# Nanobody variants against an FAD-binding domain-containing protein

The nanobody covers a patch of helices, with neighbouring loops and a strand, on an FAD-binding domain-containing protein from Pseudomonadota. All structures and outcomes here are computed, and none has been tested in the laboratory.

Target sequence: MKTQVAIIGAGPSGLLLGQLLHKAGIDTVIVERQTPDYVLGRIRAGVLEQGTVDMLREAGVARRMDAEGLVHEGVELLMGGKRVRIDLKALTGGKTVMVYGQTEVTRDLMEARAACAAPIIYSADKVQPHDMKGAQPYITYEKDGQLQRIDCDYIAGCDGFHGVARKSIPKTC

Starting nanobody: QVQLQESGGGLVQPGGSLRLSCAASGTSSKIPNAGWYRQAPGKERELVASIYQSGLTFYAESVEGRFTISRDNVKNTLYLQMNSLKPEDTAMYYCRDFQYGSWGQGTQVTVSS

Modelled complex:
Amino acid sequence: MKTQVAIIGAGPSGLLLGQLLHKAGIDTVIVERQTPDYVLGRIRAGVLEQGTVDMLREAGVARRMDAEGLVHEGVELLMGGKRVRIDLKALTGGKTVMVYGQTEVTRDLMEARAACAAPIIYSADKVQPHDMKGAQPYITYEKDGQLQRIDCDYIAGCDGFHGVARKSIPKTC
Amino acid sequence: QVQLQESGGGLVQPGGSLRLSCAASGTSSKIPNAGWYRQAPGKERELVASIYQSGLTFYAESVEGRFTISRDNVKNTLYLQMNSLKPEDTAMYYCRDFQYGSWGQGTQVTVSS
């Protein structure tokens, strides 16, 4: 198999990178060691920073988040038995937070990957990158007892949700 | 490899029902993560419904409440129950395994009075 970017990991960061590259007309293959259920079952806190929200919108994966998510302009703290409100919007120059679960983000990204029918391989054993600094990068893995190979121009390592909004496409995320 | 064969399409009147089947075979006949897609004439292929290993399902807005995706793990068969069919549901319907990326040849559904 040949592609432009081989992505290792189908957590939120790998899926999001795949969608951004797909929208840019770049061919990708995602390879994941775990099952889809395992990846979806990695539940984290349900609050998204504006930068992450903006990237999901850029990826075209924000419709459900925007319809069902909750935007908060401030928080209340309980300090010494008293309530103190902190106005996040006023203190941050207009930034807000989105209350929308990490499982929901991952589900939306998985559905977007399926909708564009771009290749994604789950339950891949012994995933190994090769020649990452050379002219001919490739990935090997085992699937159903058979050795498989993906030739590519770049390898991106994506292992969970690591603030993908910070950088261009790296060999690691 | 997995080989997919769709069946159960046909001509039906508006408001009617059909049940599509997708039989998996080959060296790996398991389809734990899969979906139904459709392609109407002159349009792009679109995802209609998907099912994951846990039983989690997703539906396109245009079919939600009318279509039901299911799977028989013993027969390695994916199903799409299509109720309250409309003329706009007319398309070639395909199943796809997400892990191997295989497509079947499709089955035609035509909803016409």

Numbering is sequential along each chain and follows no antibody scheme. Initially, the binder's CDR2 lies across target Pro36, Asp37, Leu40, Met110 and Glu111, while its framework and CDR3 gather around target Ala114 to Ala117. Each round alters the reference, the best design so far, and is compared with it.

## Round 1: S54A and Y100R

Together, S54A and Y100R are predicted to diminish binding sharply. In the reference, binder Ser54 (CDR2) hydrogen-bonds to target Asp37, and binder Tyr100 (CDR3) to target Asp144. Both hydroxyls are removed, and although arginine could in principle pair with aspartate, the variant cannot be placed reliably. Neither change can be blamed individually, and the starting design remains the reference.

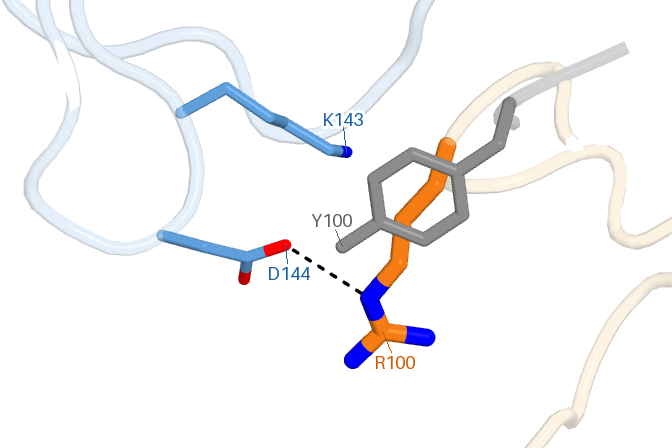
Y100R near target Lys143 and Asp144, with the old side chain gray, the new one orange and target residues blue. The close-ups each come from a single predicted structure, whose polar contacts are dashed; only those that persist from model to model count as bonds in the text.

## Round 2: Y52F

With Y52F, predicted affinity is far lower. Binder Tyr52 in CDR2 rests against target Pro36 and Met110; with phenylalanine, the binding mode becomes uncertain. Only the hydroxyl differs, which suggests that it matters, although the reference's contacts do not show why. Tyrosine stays.

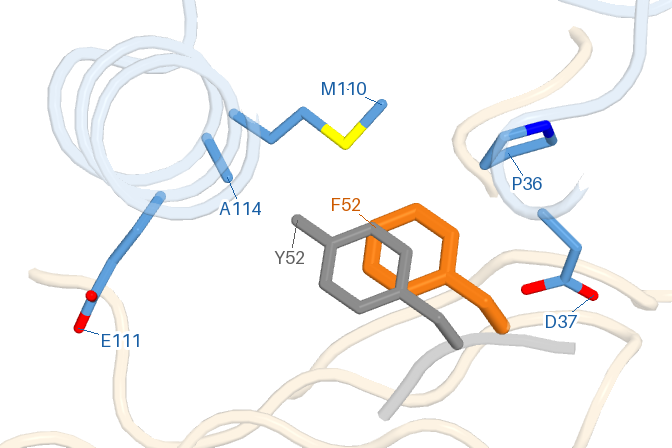
Y52F with target Pro36, Asp37, Met110, Glu111 and Ala114.

## Round 3: Y52D and F98H

The pair Y52D and F98H underperforms badly in silico and is dropped. Aspartate replaces the binder ring lying on target Pro36 and Met110 with a charge, and histidine makes CDR3's contact with target Ala114 more polar. No dependable complex emerges, plausibly because both suit these nonpolar surfaces poorly.

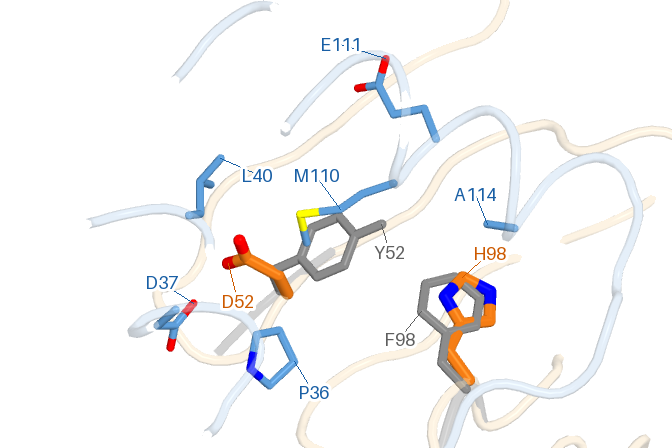
Y52D and F98H overlaid on the reference pose, with target Pro36, Asp37, Leu40, Met110, Glu111 and Ala114.

## Round 4: S28M and Q53E

Combining S28M and Q53E is predicted to boost binding greatly. Binder residue 28 in CDR1 only grazes target Asp144, before and after. In CDR2, Gln53 merely brushes target Thr35 and Asp37, whereas Glu53 packs against Thr35 and Pro36 and hydrogen-bonds to Ser123, a natural partner for a carboxylate.

Binder Gln99 also gains contact with target Ile121, while binder Ser54 loses its backbone bond to Asp37. The contacts point to Glu53, though this round does not isolate it. Both changes enter the reference.

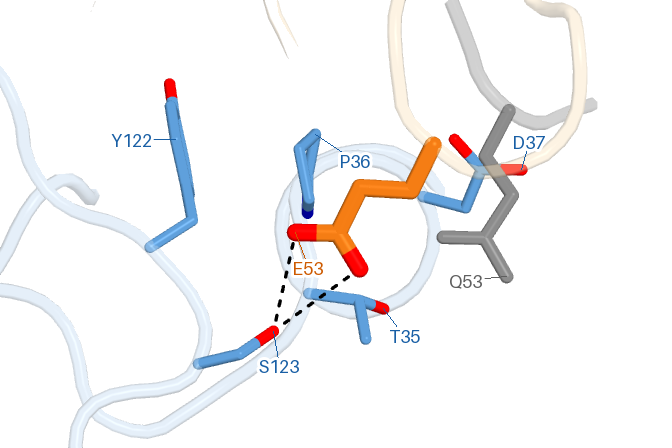
Q53E with target Thr35, Pro36, Asp37, Tyr122 and Ser123.

## Round 5: L56P

L56P leaves predicted affinity essentially unchanged. Binder Leu56 in CDR2 now only skims target Asp37 and Leu40, while proline settles against Met110 and Glu111. Binder Ser54 loses its hydrogen bond to Asp37, perhaps cancelling the gain in packing. The reference keeps leucine.

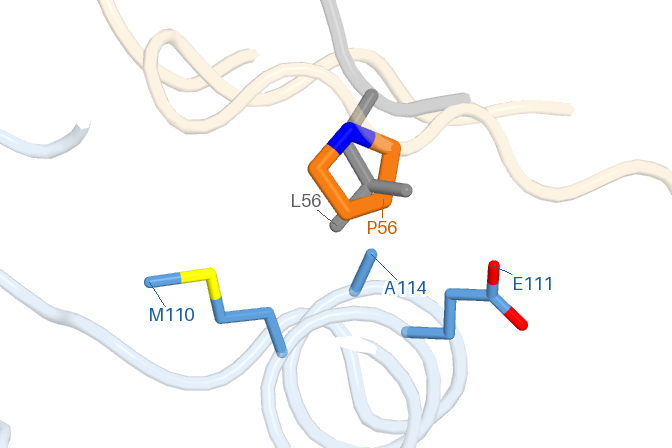
L56P with target Met110, Glu111 and Ala114, the old binder superimposed on the new pose.

## Round 6: N33G and L56K

Predicted affinity falls steeply with N33G and L56K, and both are discarded. Binder Asn33 in CDR1 lies lightly against target Pro36 and Tyr122, and Leu56 against Asp37 and Leu40. Such faint contacts do not explain why the variant lacks a well-defined pose. Glycine may loosen CDR1, or lysine may sit badly beside Leu40.

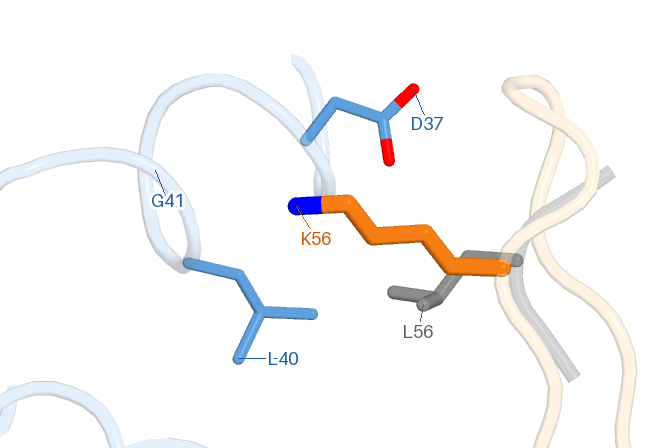
L56K with target Asp37, Leu40 and Gly41.

## Round 7: F98Y

F98Y underperforms the reference in silico. Binder Phe98 packs against target Ala114 and forms a main-chain hydrogen bond with Ile120. Tyrosine makes only glancing contact with both, and binder Gln99 leaves target Ile121, although framework Tyr37 gains contact with target Ala117. The added hydroxyl appears to unseat CDR3, and phenylalanine is retained.

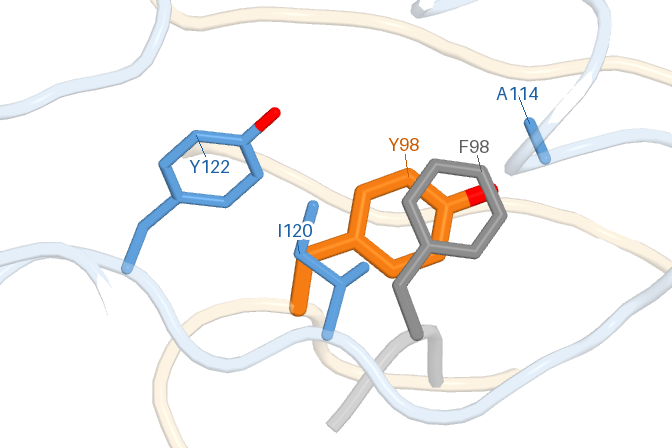
F98Y with target Ala114, Ile120 and Tyr122.

## Round 8: Y59V and F98N

Y59V with F98N is predicted to diminish binding, so the reference stands. Binder residue 59 in CDR2 stays marginal to target Glu111. Asn98 gives up the Ala114 packing and Ile120 bond, only brushing target Ala118 to Ile120. Binder Glu53 loses its hold on Pro36 and Ser123, though binder Thr57 gains a backbone bond to target Arg107. The missing ring is the likelier cause, but is not isolated.

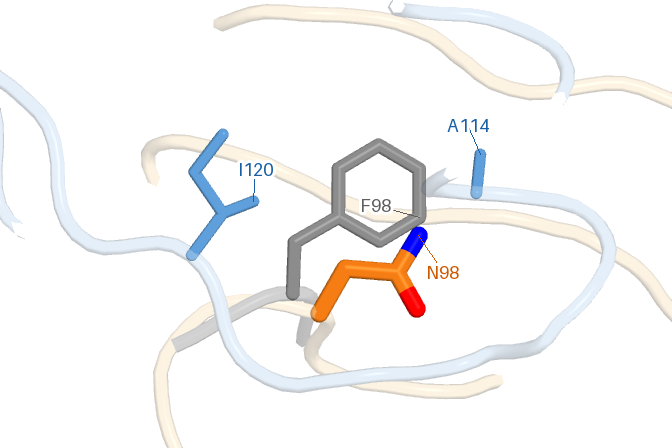
F98N with target Ala114 and Ile120.

## Round 9: E53Y

On its own, E53Y gives much lower predicted affinity. The binder loses the glutamate that fits against target Thr35 and Pro36 and bonds to Ser123, and its placement becomes unreliable. A bulky, neutral ring seems a poor substitute, and Glu53 stays.

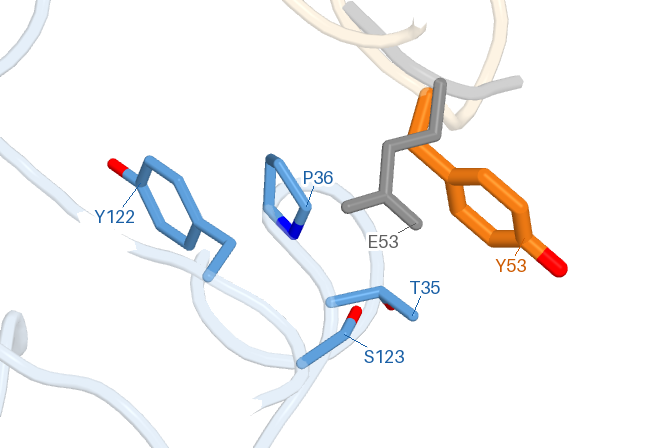
E53Y overlaid on the reference pose, with target Thr35, Pro36, Tyr122 and Ser123.

## Round 10: Y52F and Q99T

A variant carrying Y52F and Q99T underperforms by a wide margin in silico and is set aside. Binder Phe52 keeps target Pro36 and Met110 and adds Tyr122. In CDR3, Gln99 packs against target Ile121 and Lys143, which the shorter threonine scarcely reaches. Given round 2, Y52F could account for the drop, leaving threonine's effect unresolved.

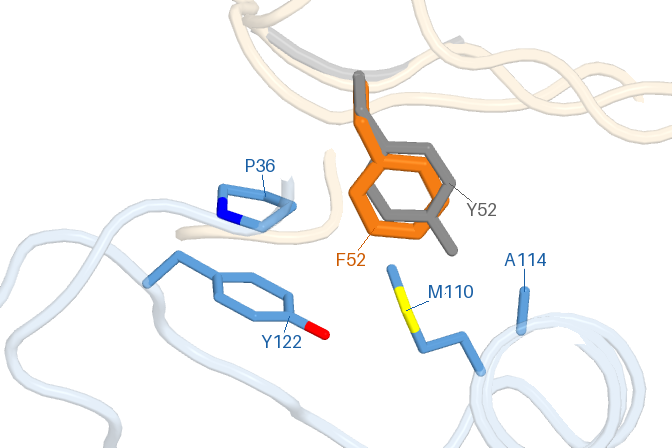
Y52F with target Pro36, Met110, Ala114 and Tyr122.

## Round 11: S54Y and F58Y

Predicted affinity is lower with S54Y and F58Y, both in CDR2. The binder shifts: residue 54 trades its bond to target Asp37 for packing on Pro36, and residue 58 moves from target Arg107 and Glu111 to Ala114 and Ala115. Framework Tyr37 and Leu47 lose their grip on Ala114.

Binder Lys30 gains a salt bridge to target Asp144, and binder Asn33 and Ser50 bond to the target backbone, but these apparently do not compensate. Neither change is kept.

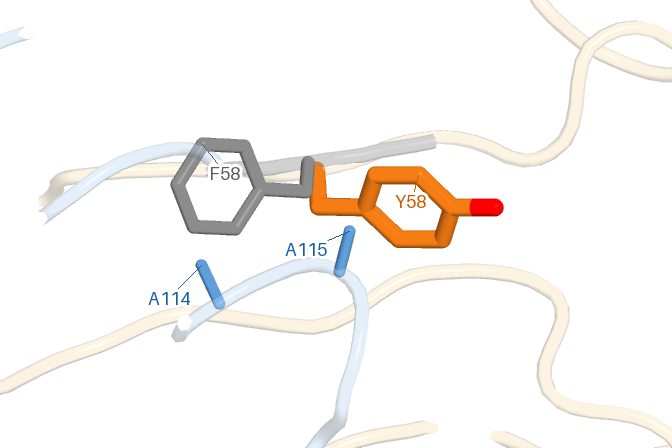
F58Y with target Ala114 and Ala115, the old binder superimposed on the new pose.

## Round 12: E53G

E53G is predicted to diminish binding severely and is rejected. Without a side chain, binder residue 53 loses target Thr35, Pro36 and Ser123 and makes no lasting contact. Together with E53Y, this suggests that glutamate's reach and hydrogen bonding matter, though glycine may also make CDR2 too flexible.

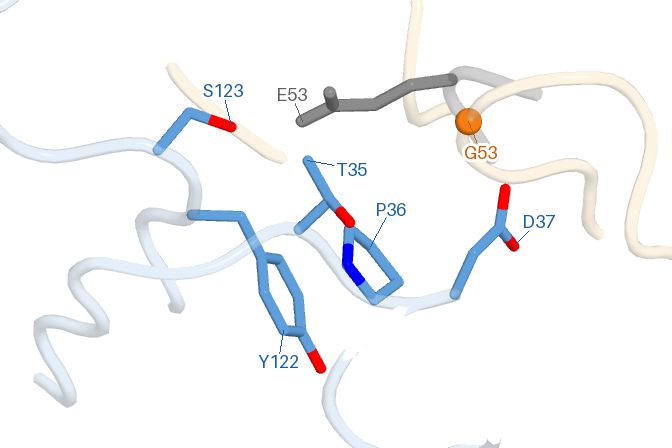
E53G with target Thr35, Pro36, Asp37, Tyr122 and Ser123.

## Round 13: Q99S

Q99S outperforms the reference in silico. The binder exchanges glutamine's packing on target Ile121 and Lys143 for a hydrogen bond from serine to the backbone of Ile120, which binder Phe98 already engages. A short polar side chain seems well matched to this exposed strand edge. The variant becomes the reference.

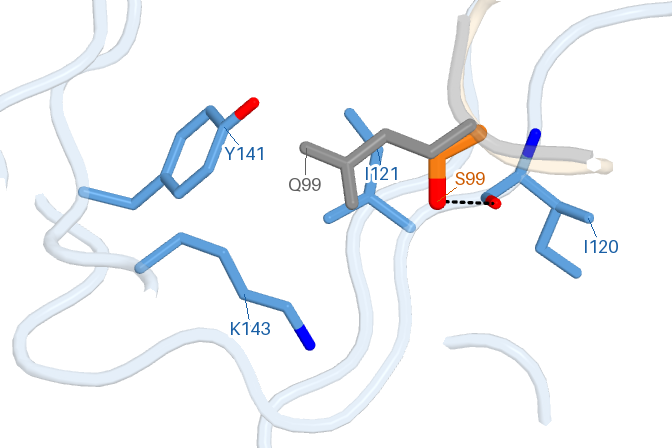
Q99S with target Ile120, Ile121, Tyr141 and Lys143.

## Round 14: M28N and F98Y

Together, M28N and F98Y lower predicted affinity and are not adopted. Binder Asn28 bonds to target Asp144, where methionine has no stable contact, and Tyr98 preserves the Ala114 and Ile120 contacts. However, binder Ser99 loses its bond to Ile120, and binder Ser50 and Tyr52 lose the bonds they make to target Glu111 in the current reference. Extra CDR2 packing on target Thr35, Asp37 and Met110 seems insufficient to offset this.

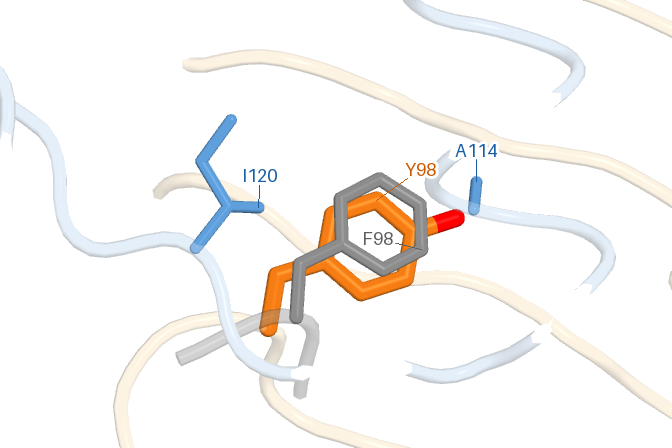
F98Y with target Ala114 and Ile120.

## Round 15: S29Y and F98Y

S29Y paired with F98Y underperforms in silico, leaving the reference unchanged. Binder residue 29 in CDR1 has no persistent target contact in either form, and Tyr98 keeps phenylalanine's contacts. CDR2 gains packing on target Asp37, Met110 and Tyr122, but both bonds to Glu111 disappear again, and binder Tyr100 leaves target Met1. The repeated loss points toward the shared F98Y.

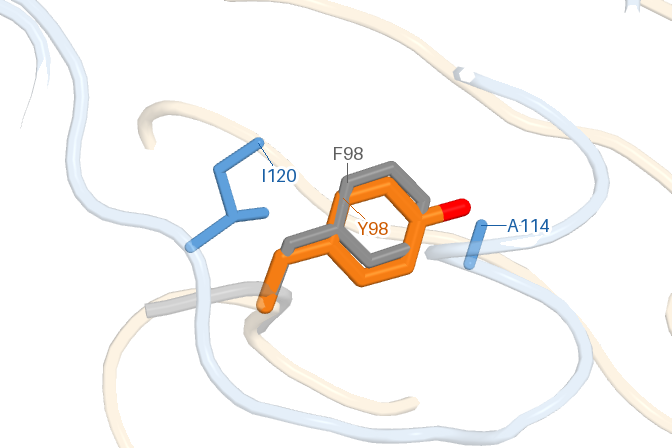
F98Y beside target Ala114 and Ile120.

## Round 16: E53G and S99P

With E53G and S99P, predicted affinity is far lower, and neither is carried forward. Glycine removes the side chain that bonds to target Ser123, and proline cannot donate a hydrogen bond to target Ile120. The variant has no convincing pose. E53G is already very costly alone, so proline's share is unknown.

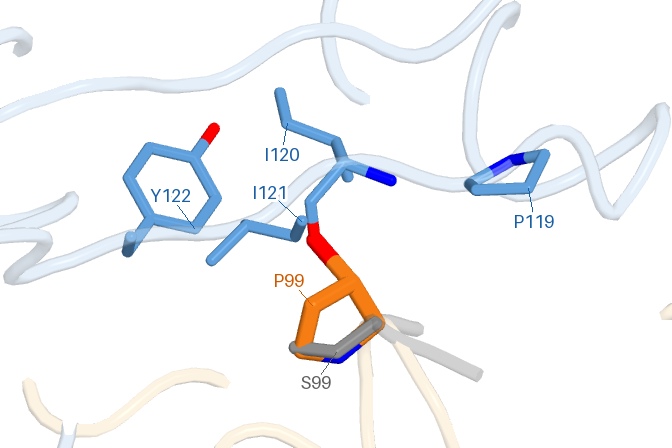
S99P with target Pro119, Ile120, Ile121 and Tyr122.

## Round 17: N33G and Y52W

N33G and Y52W are jointly predicted to diminish binding. Binder Gly33 loses asparagine's faint contacts, while neighbouring Pro32 packs against target Pro36 and Tyr122. Trp52 covers Pro36, Met110 and Tyr122 but lacks tyrosine's bond to target Glu111, and binder Glu53 loses its bond to Ser123. Added packing seems not to repay the lost hydrogen bonds, and the reference holds.

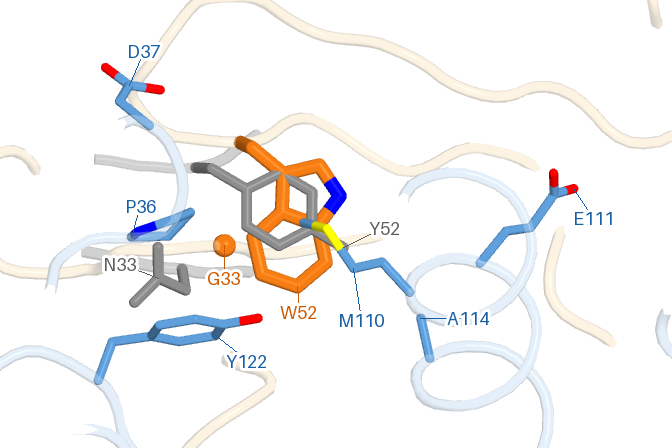
Y52W and N33G with target Pro36, Asp37, Met110, Glu111, Ala114 and Tyr122.

## Round 18: F98Y

Applied alone to the current reference, F98Y gives lower predicted affinity and is not kept. Binder Tyr98 retains target Ala114 and Ile120, but framework Tyr37 loses its packing on Ala114, and binder Ser50 and Tyr52 lose their bonds to Glu111. CDR2 gains packing on target Thr35 and Met110. The hydroxyl probably disturbs the surrounding fit, and could explain rounds 14 and 15 by itself.

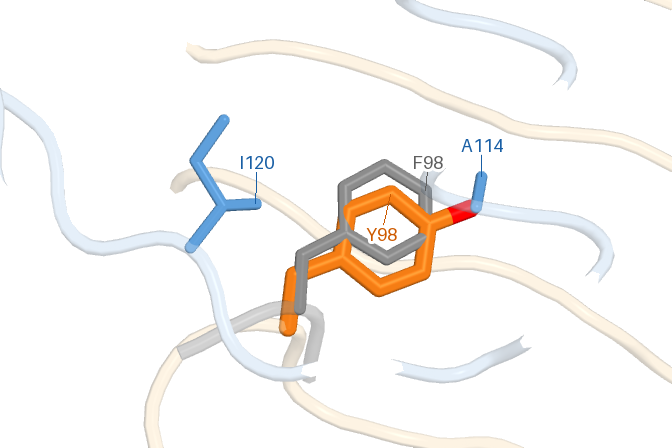
The single change F98Y with target Ala114 and Ile120.

## Final design

The best design is the round 13 variant, carrying S28M, Q53E and Q99S. Its interface is modelled with confidence, and its predicted affinity is far higher than the starting design's.

Final nanobody: QVQLQESGGGLVQPGGSLRLSCAASGTMSKIPNAGWYRQAPGKERELVASIYESGLTFYAESVEGRFTISRDNVKNTLYLQMNSLKPEDTAMYYCRDFSYGSWGQGTQVTVSS

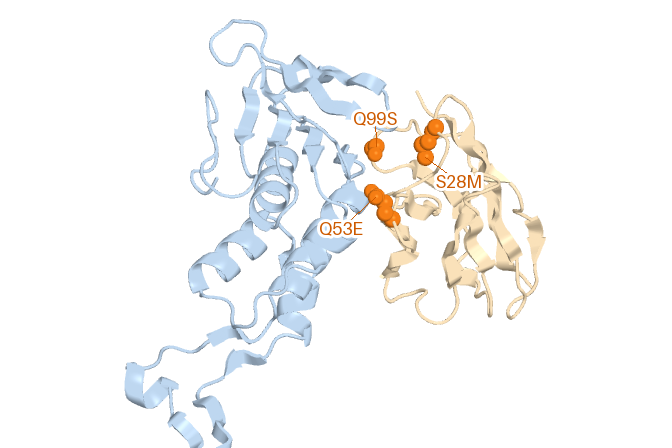
The final complex, with the target pale blue, the binder pale orange and side chains that differ from the start as orange spheres.

## What the predictions favor

The predictions favor nonpolar packing around target Ala114, Ala115 and Ala117, supplied by binder Tyr37, Leu47, Arg96, Phe98 and Trp103. Position 98 does best with phenylalanine: tyrosine is worse even alone, and histidine and asparagine appear only in poorer pairs. Beside it, a small hydrogen-bond donor, Ser99, suits the backbone of target Ile120.

In CDR2, the preferred residues combine packing with hydrogen bonding. Tyr52 covers target Pro36 and Met110 and joins binder Ser50 in bonding to Glu111, while Glu53 lies on Pro36 and bonds to Ser123. Binder Ser54 bonds to target Asp37, Phe58 covers target Leu40, Arg107 and Glu111, and framework Glu61 pairs with target Arg63, though none of these three is changed alone. Position 56 tolerates proline, and Met28 has no demonstrated role.

The predictions argue against removing the hydroxyl at 52, adding one at 98, placing glycine or tyrosine at 53, and gaining packing at the expense of the bonds to target Glu111 and Ser123.